The target was an integrase-like protein from Serpentinicella alkaliphila, and the sequence used may be just one domain of it.

Target sequence: MSQLLEKMKMDLTLNEYSPNTQKTYLDNVSHLSKHFAKPPGLLTEDDIRDYLFHSITVRKLSSSFVNTAYSAIKFFFETTLGRDWNM

The site was mostly helical. It included a charged cluster of Asp46, Asp47, Arg49 and Asp50, a largely nonpolar stretch of Leu52, Phe53, Ile56 and Thr57, and further along Val66, Asn67, Tyr70 and Ser71. Loops supplied Thr44, Asn86 and Met87. All structures and binding outcomes described here came from computation, and none was measured.

The binder was a nanobody of 126 residues, numbered sequentially along the chain, with binding loops CDR1, CDR2 and CDR3.

Starting design: QVQLQESGGGLVAAGGSLRLSCAASGNVDSIATVGWYRQAPGKERELVASITSSGRTKYADSVKGRFTISRDNAKNTVYLAMASLKPEDTAVYYCAALAFVPDAGGGDDDRIKLYWGQGTQVTVSS

The two are predicted to dock like this:
Amino acid sequence: MSQLLEKMKMDLTLNEYSPNTQKTYLDNVSHLSKHFAKPPGLLTEDDIRDYLFHSITVRKLSSSFVNTAYSAIKFFFETTLGRDWNM
Amino acid sequence: QVQLQESGGGLVAAGGSLRLSCAASGNVDSIATVGWYRQAPGKERELVASITSSGRTKYADSVKGRFTISRDNAKNTVYLAMASLKPEDTAVYYCAALAFVPDAGGGDDDRIKLYWGQGTQVTVSS
């Protein structure tokens, strides 16, 4: 697990997320990074929009799954990276 | 809650032009990515063009240089300008929009939804 994902895990624990939610959020950010083959900290908001659109239209993932992915990515950028979230 | 209305389809001679519109209405905070798809009889639905909220565009190879996608965020409307139309462009054209919808009832688990229009027929005669 990368140093950013280890920080995200600590942030999730400190914010009292359940172990199941922590695993789900980490898996989603890991998949996002693999989808673009680059560290998630280098991704732009447009990359995230494209990823979510692809997840629904190509991967055919459920609305519930995609909304969880959105929540995980939002947590990562806002809390772990400390960035403004502008979607 | 969100409705997508396509318009602008019709019958046109080869070499002609049409402009399709996709207007979003209803309870929506913002529209992110919009895609135009088409489906010819007996074929699978294929992506023709897409545009993000920041204006980044993507086109299928079969339409590059002939089709232009654009958006007017003030009207929540996305356009597909189609020029140099060919008989093989004949299809039902659908818009699909990834929308961020208001939180309904205090939950956050349905903030992002994909919506589809009902389609508009484009027929290009030879």

At the start, the binder's CDR2 faced the charged cluster: Ser53 and Ser54 formed hydrogen bonds to the target's Arg49 and Asp46, and Arg56 formed salt bridges with Asp47 and Asp50. CDR1 rested against the target's Arg49 and Phe53, while CDR3 reached across the surface from Leu52 to Tyr70 and Met87. Each variant was built on the best design so far and compared with it. Changes written like G35S always refer to the binder.

The first variant made the change G35S in CDR1, and computed binding went down. Gly35 had only grazed the target's Phe53, and with serine the complex could not be placed with confidence. A hydroxyl may have been poorly suited beside that aromatic ring, but there were no reliable contacts to confirm this. The starting design was kept.

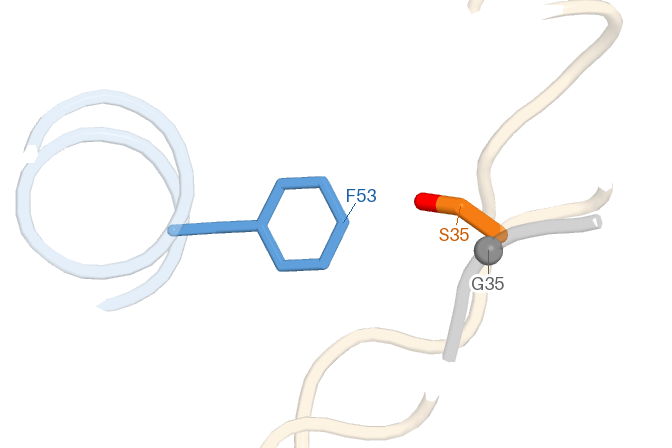
The G35S change near the target's Phe53, with the old side chain in gray, the new one in orange and target residues in blue. Dashes in these pictures mark polar contacts in a single prediction; some don't hold up in repeat predictions, and the text doesn't count them.

Next came G106Y, D108G, D110K and I112V, all in CDR3, and predicted affinity rose. Asp110 had only brushed the target's Ser63 and Asn67, whereas Lys110 lay against Tyr70 and Met87 and formed a hydrogen bond to the Met87 backbone. Lysine suits such a spot because its carbon chain can pack while its amino group donates a hydrogen bond. Val112 kept the isoleucine's backbone bond to the target's Asn67 and its contact with Tyr70, and added Val66. Tyr106 hardly reached the target, position 108 had no lasting contact before or after, and the binder's Arg111 lost its backbone bond to Asn67. No single change could be credited, and all four were carried forward.

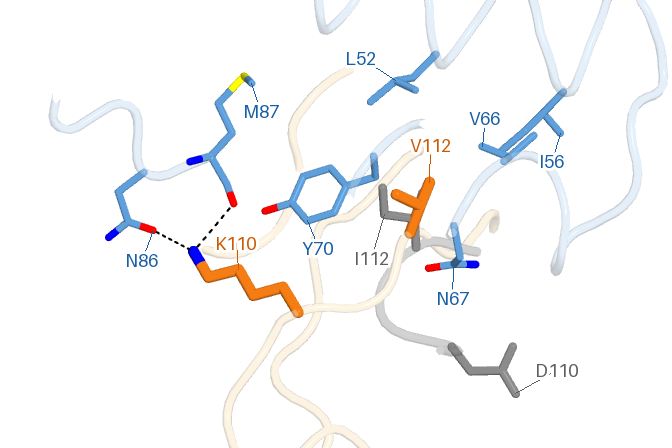
The I112V and D110K changes, with target residues including Val66, Asn67, Tyr70 and Met87.

With Y106R, in CDR3, computed binding stayed about level. The tyrosine had only skimmed the target's Asn67, and the arginine found no steady partner. Exchanging a ring for a positive charge probably mattered little because the position lay at the fringe of the interface. Tyr106 remained.

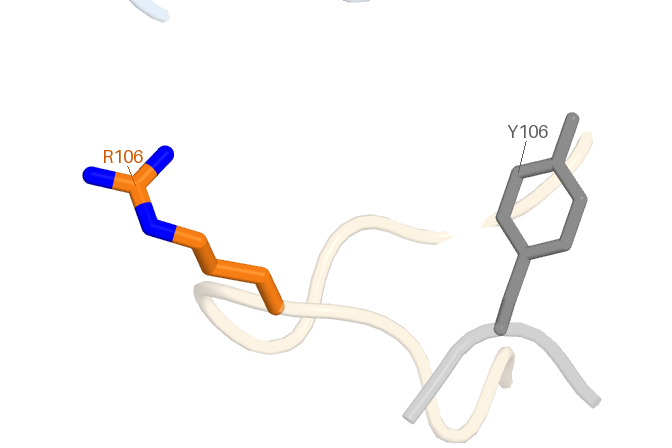
The Y106R change, with the old binder laid onto the new pose and no target residue close enough to draw.

The CDR3 pair F100G and Y106S made predicted affinity fall sharply. Phe100 had nestled against the target's Leu52, Tyr70 and Met87, and glycine, with no side chain, gave up those contacts. The binder's Lys110 also lost its packing against Met87, and Val112 its contact with Val66. Ser106 gave up only a faint touch on the target's Asn67, so removal of the ring at 100 was the likelier cause, although it was not tested alone. Neither change was kept.

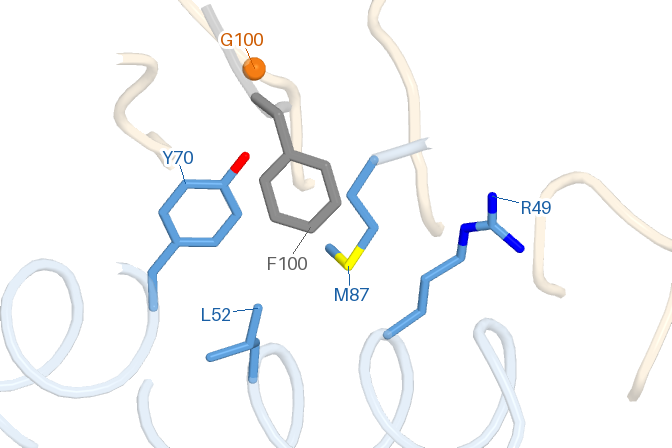
The F100G change beside the target's Arg49, Leu52, Tyr70 and Met87.

Another CDR3 variant combined F100Y with L114F, and computed binding went far down. No trustworthy pose emerged to compare with the old one, in which Phe100 had sat in its nonpolar niche and Leu114 had touched the target's Ile56. Both changes added bulk, and tyrosine added a polar hydroxyl as well. Either could have disturbed the fit, and both were dropped.

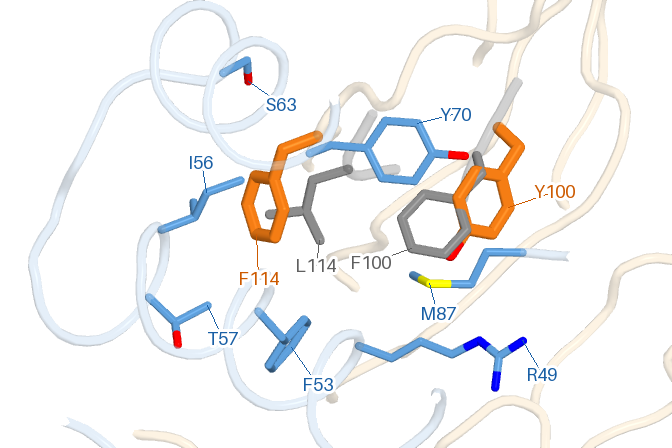
The F100Y and L114F changes, with target residues including Phe53, Ile56, Tyr70 and Met87.

Predicted affinity fell when S53D in CDR2 was paired with K110M in CDR3. The binder's Asp53 turned the serine's hydrogen bond with the target's Arg49 into a salt bridge, but it also brought a negative charge close to the target's Asp46. In a cluster of mixed charges, attraction to one residue can come with repulsion from its neighbour. Met110 still lay against the target's Tyr70 but lost both the packing and the hydrogen bond with Met87. Either change might have been costly, and the variant was set aside.

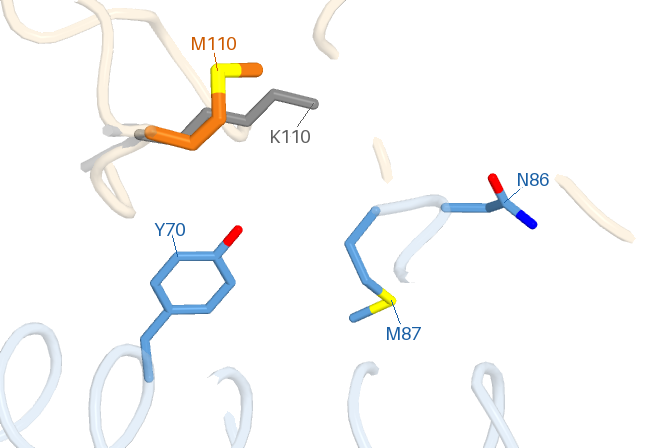
The K110M change beside the target's Tyr70, Asn86 and Met87.

The following variant carried S54G in CDR2 and K110L in CDR3, and computed binding went down. Gly54 still formed a hydrogen bond to the target's Asp46, now through its backbone, while the binder's Arg56 lost its salt bridge to Asp50. Leucine at 110 behaved like methionine, holding the target's Tyr70 and releasing Met87. Neither side chain can donate a hydrogen bond, which suggested that lysine's amino group was useful, though each had come with a second change. The best design so far stood.

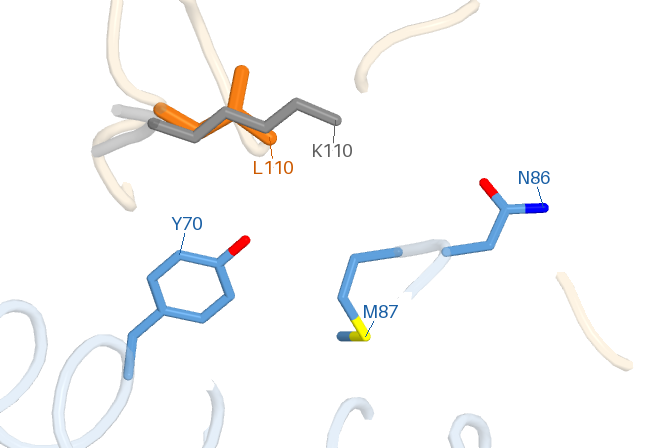
The K110L change with the target's Tyr70, Asn86 and Met87.

S50R and S54T in CDR2, together with Y106F and D109N in CDR3, left predicted affinity essentially unchanged. The binder's Ser50 had touched the target's Phe53, and Arg50 instead formed a salt bridge with the target's Asp50. However, the binder's Arg56 lost its bridges to Asp47 and Asp50, and Leu98 lost contact with the target's Leu52, so the new ion pair looked more like an exchange than a gain. Thr54 preserved the hydrogen bond to the target's Asp46, Phe106 had no steady contact, and position 109 only grazed the target's Lys74 in either form. None of these changes was adopted.

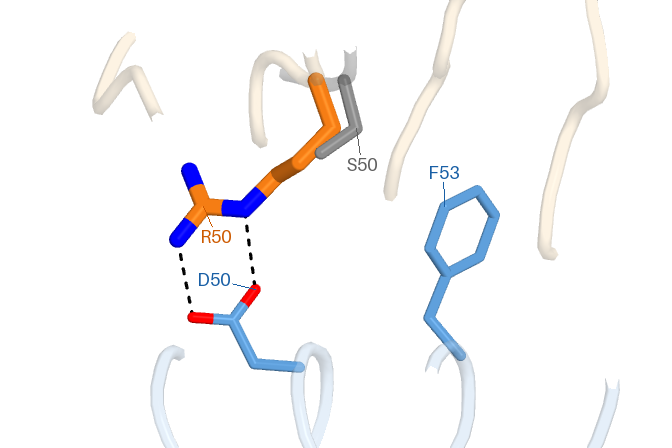
The binder's S50R change beside the target's Asp50 and Phe53.

Computed binding went down with G35F in CDR1 and K58R in CDR2. Phe35 pressed against the target's Phe53, which glycine had hardly reached. Yet the binder's Thr33 and Leu98 both lost that ring, and Leu98 also left the target's Leu52 for Arg49, as though the large newcomer had crowded its neighbours. Arg58 retained the lysine's salt bridge to the target's Asp50 but not its packing there. The blame could not be divided, and both changes were discarded.

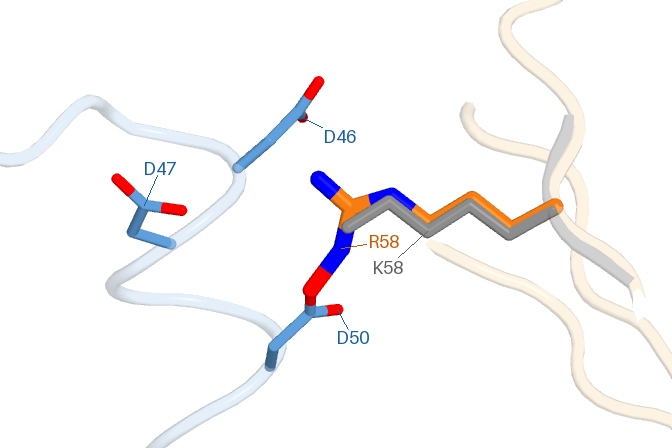
The K58R change near the target's Asp46, Asp47 and Asp50, with the old binder laid onto the new pose.

The single CDR3 change V112N caused a large fall in predicted affinity. Asparagine kept the backbone hydrogen bond to the target's Asn67 and added a side-chain bond to it, but gave up the valine's packing against Val66 and Tyr70. The binder's Phe100 also slipped off Leu52, and Lys110 no longer packed against Met87. A polar group must shed water to enter an interface, and here the extra hydrogen bond apparently did not repay the lost nonpolar contact. Val112 stayed.

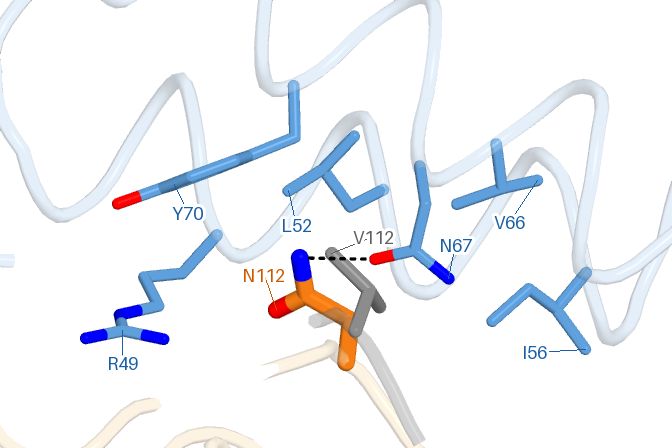
The V112N change among target residues including Val66, Asn67 and Tyr70.

F100W was then tried alone in CDR3, and computed binding went down steeply. Tryptophan touched the target's Leu52, Tyr70 and Met87 just as phenylalanine had, so the contacts did not explain the result. The larger ring may have fitted the space badly. Since the variants with glycine and tyrosine had also fared poorly, the position seemed particular about size and shape. Phe100 was retained.

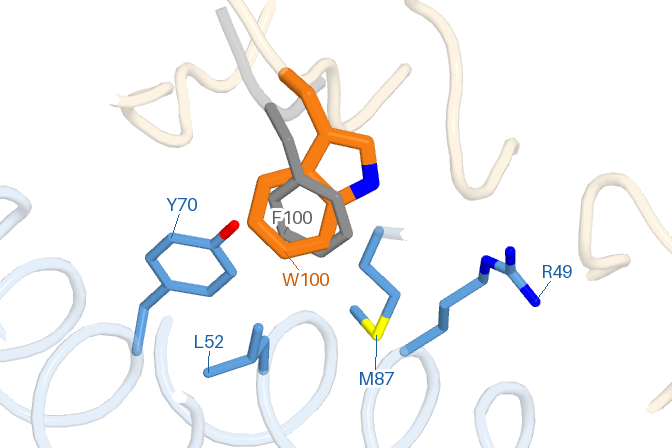
The F100W change with the target's Arg49, Leu52, Tyr70 and Met87.

With S53A and S54G in CDR2, predicted affinity rose greatly. The binder's Ala53 packed against the target's Arg49 where serine had formed a hydrogen bond, and Gly54 bonded to Asp46 through its backbone. The binder's Thr33 gained a hydrogen bond to the Arg49 backbone, while Arg56 gained packing against the target's Asp47, and Val112 against Asn67. Smaller residues may have let the loop settle more snugly. S54G had earlier accompanied K110L in a variant with lower computed binding, so it was no guarantee of improvement, and neither change was isolated. Both were carried forward.

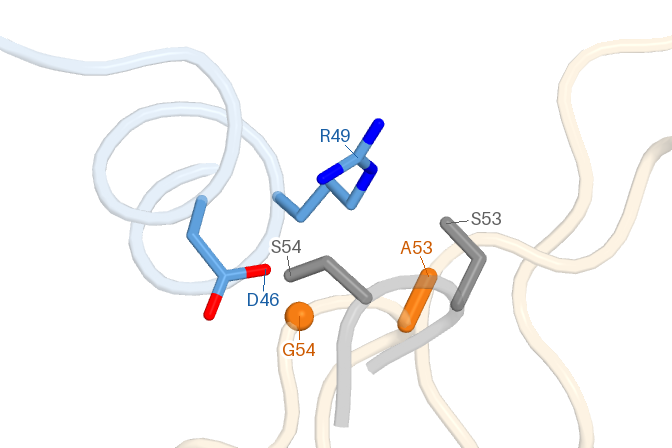
The S53A and S54G changes facing the target's Asp46 and Arg49.

V28T, in CDR1, made no appreciable difference to computed binding. Neither valine nor the similarly shaped threonine made steady contact with the target, so the added hydroxyl probably just faced solvent. Val28 was left in place.

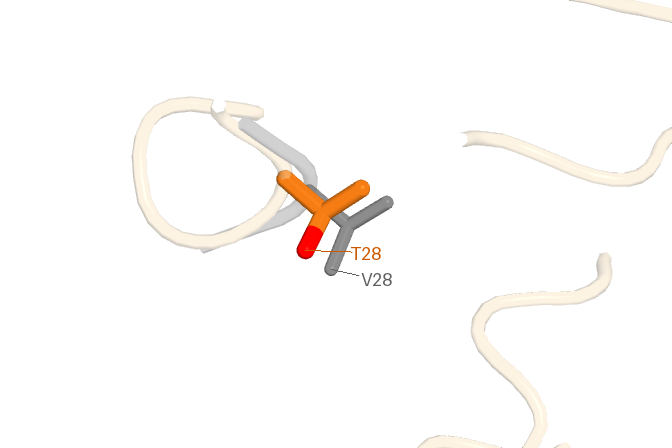
The V28T change, with no target residue near enough to be drawn.

The reverse exchange, T33V, was made further along CDR1, and computed binding went up. Threonine had touched the target's Phe53 and formed a hydrogen bond to the Arg49 backbone, whereas valine packed against both residues. The binder's Thr52 lost packing against the target's Arg49 and Asp50, and Arg56 against Asp50. A methyl group apparently suited this spot better than a hydroxyl, which is plausible because arginine has a nonpolar stem beneath its charged tip. Val33 joined the best design so far.

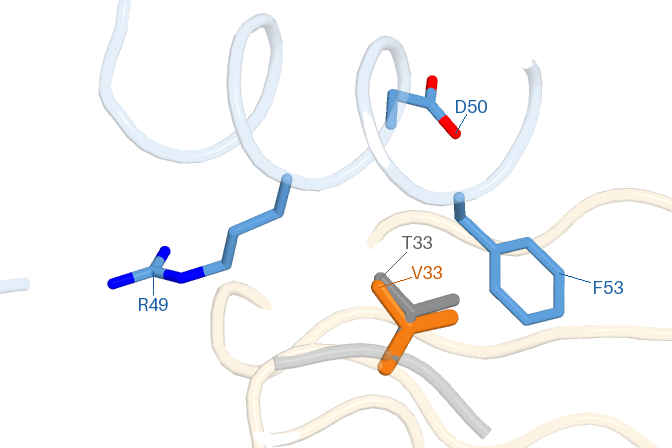
The T33V change beside the target's Arg49, Asp50 and Phe53.

Predicted affinity rose with G35P in CDR1. Proline lay against the target's Phe53, where glycine had made only glancing contact. The binder's Val112 gained contact with Ile56, while its Ser50 lost the target's Phe53 and Arg56 lost packing against Asp47. Proline is nonpolar, unlike serine, and compact, unlike phenylalanine, so it may have filled the gap without crowding. It could also have stiffened the backbone. The change was kept.

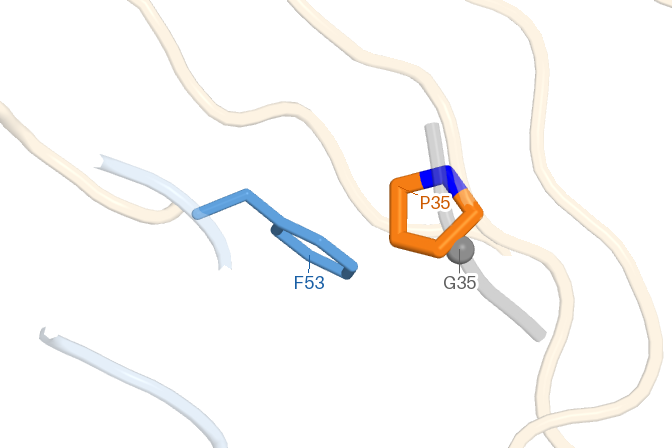
The G35P change next to the target's Phe53.

When A32V was introduced in CDR1, computed binding went down. Both side chains rested on the target's Arg49, and the binder's Thr52 regained contact with that residue. However, the binder's Phe100 lost Arg49, Lys110 lost its packing against Met87, and Val112 lost Tyr70. The extra bulk may have nudged the binder enough to loosen CDR3. Ala32 was retained.

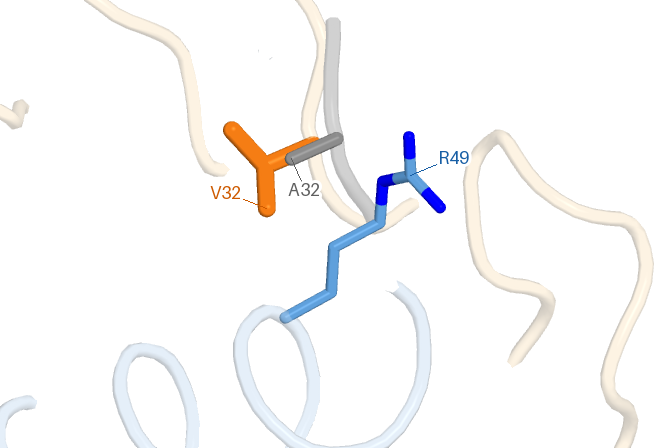
The A32V change against the target's Arg49.

The best design overall was therefore the one obtained with G35P. It differed from the start by T33V, G35P, S53A, S54G, G106Y, D108G, D110K and I112V. Its predicted affinity was far higher, and its interface was modelled with confidence.

Final design: QVQLQESGGGLVAAGGSLRLSCAASGNVDSIAVVPWYRQAPGKERELVASITAGGRTKYADSVKGRFTISRDNAKNTVYLAMASLKPEDTAVYYCAALAFVPDAGYGGDKRVKLYWGQGTQVTVSS

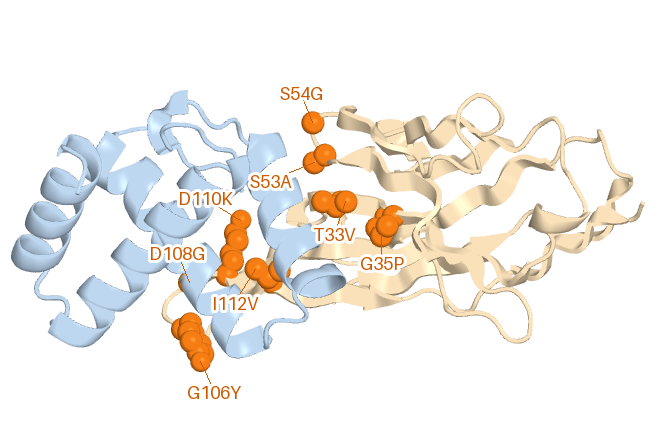
The whole final complex, with the target in pale blue, the binder in pale orange and the side chains that differ from the start as orange spheres.

Taken together, the predictions favored close nonpolar packing, with polar contacts at the edges. In the binder's CDR3, they favored phenylalanine at 100 against the target's Arg49, Leu52, Tyr70 and Met87, and valine at 112 against Ile56, Val66 and Tyr70, with its backbone bonded to Asn67. Lysine at 110, which both packed and bonded to the target's Met87, appeared preferable to a purely nonpolar side chain. Around the target's Arg49 and Phe53, they favored compact residues: Ala32, Val33 and Pro35, along with the Ala53 and Gly54 pair in CDR2. The binder's Arg56 and Lys58 met the target's aspartates and Leu98 covered Leu52 and Phe53, though none of these was tested alone. Positions 28 and 106 seemed to matter little.

The predictions disfavored a smaller or larger residue at 100, a polar one at 112, serine at 35 and extra bulk at 32. With less certainty, they also argued against a large ring at 35 and a negative charge at 53, near the target's Asp46. An added hydrogen bond or salt bridge was not in itself enough to raise predicted affinity when existing contacts were lost along with it.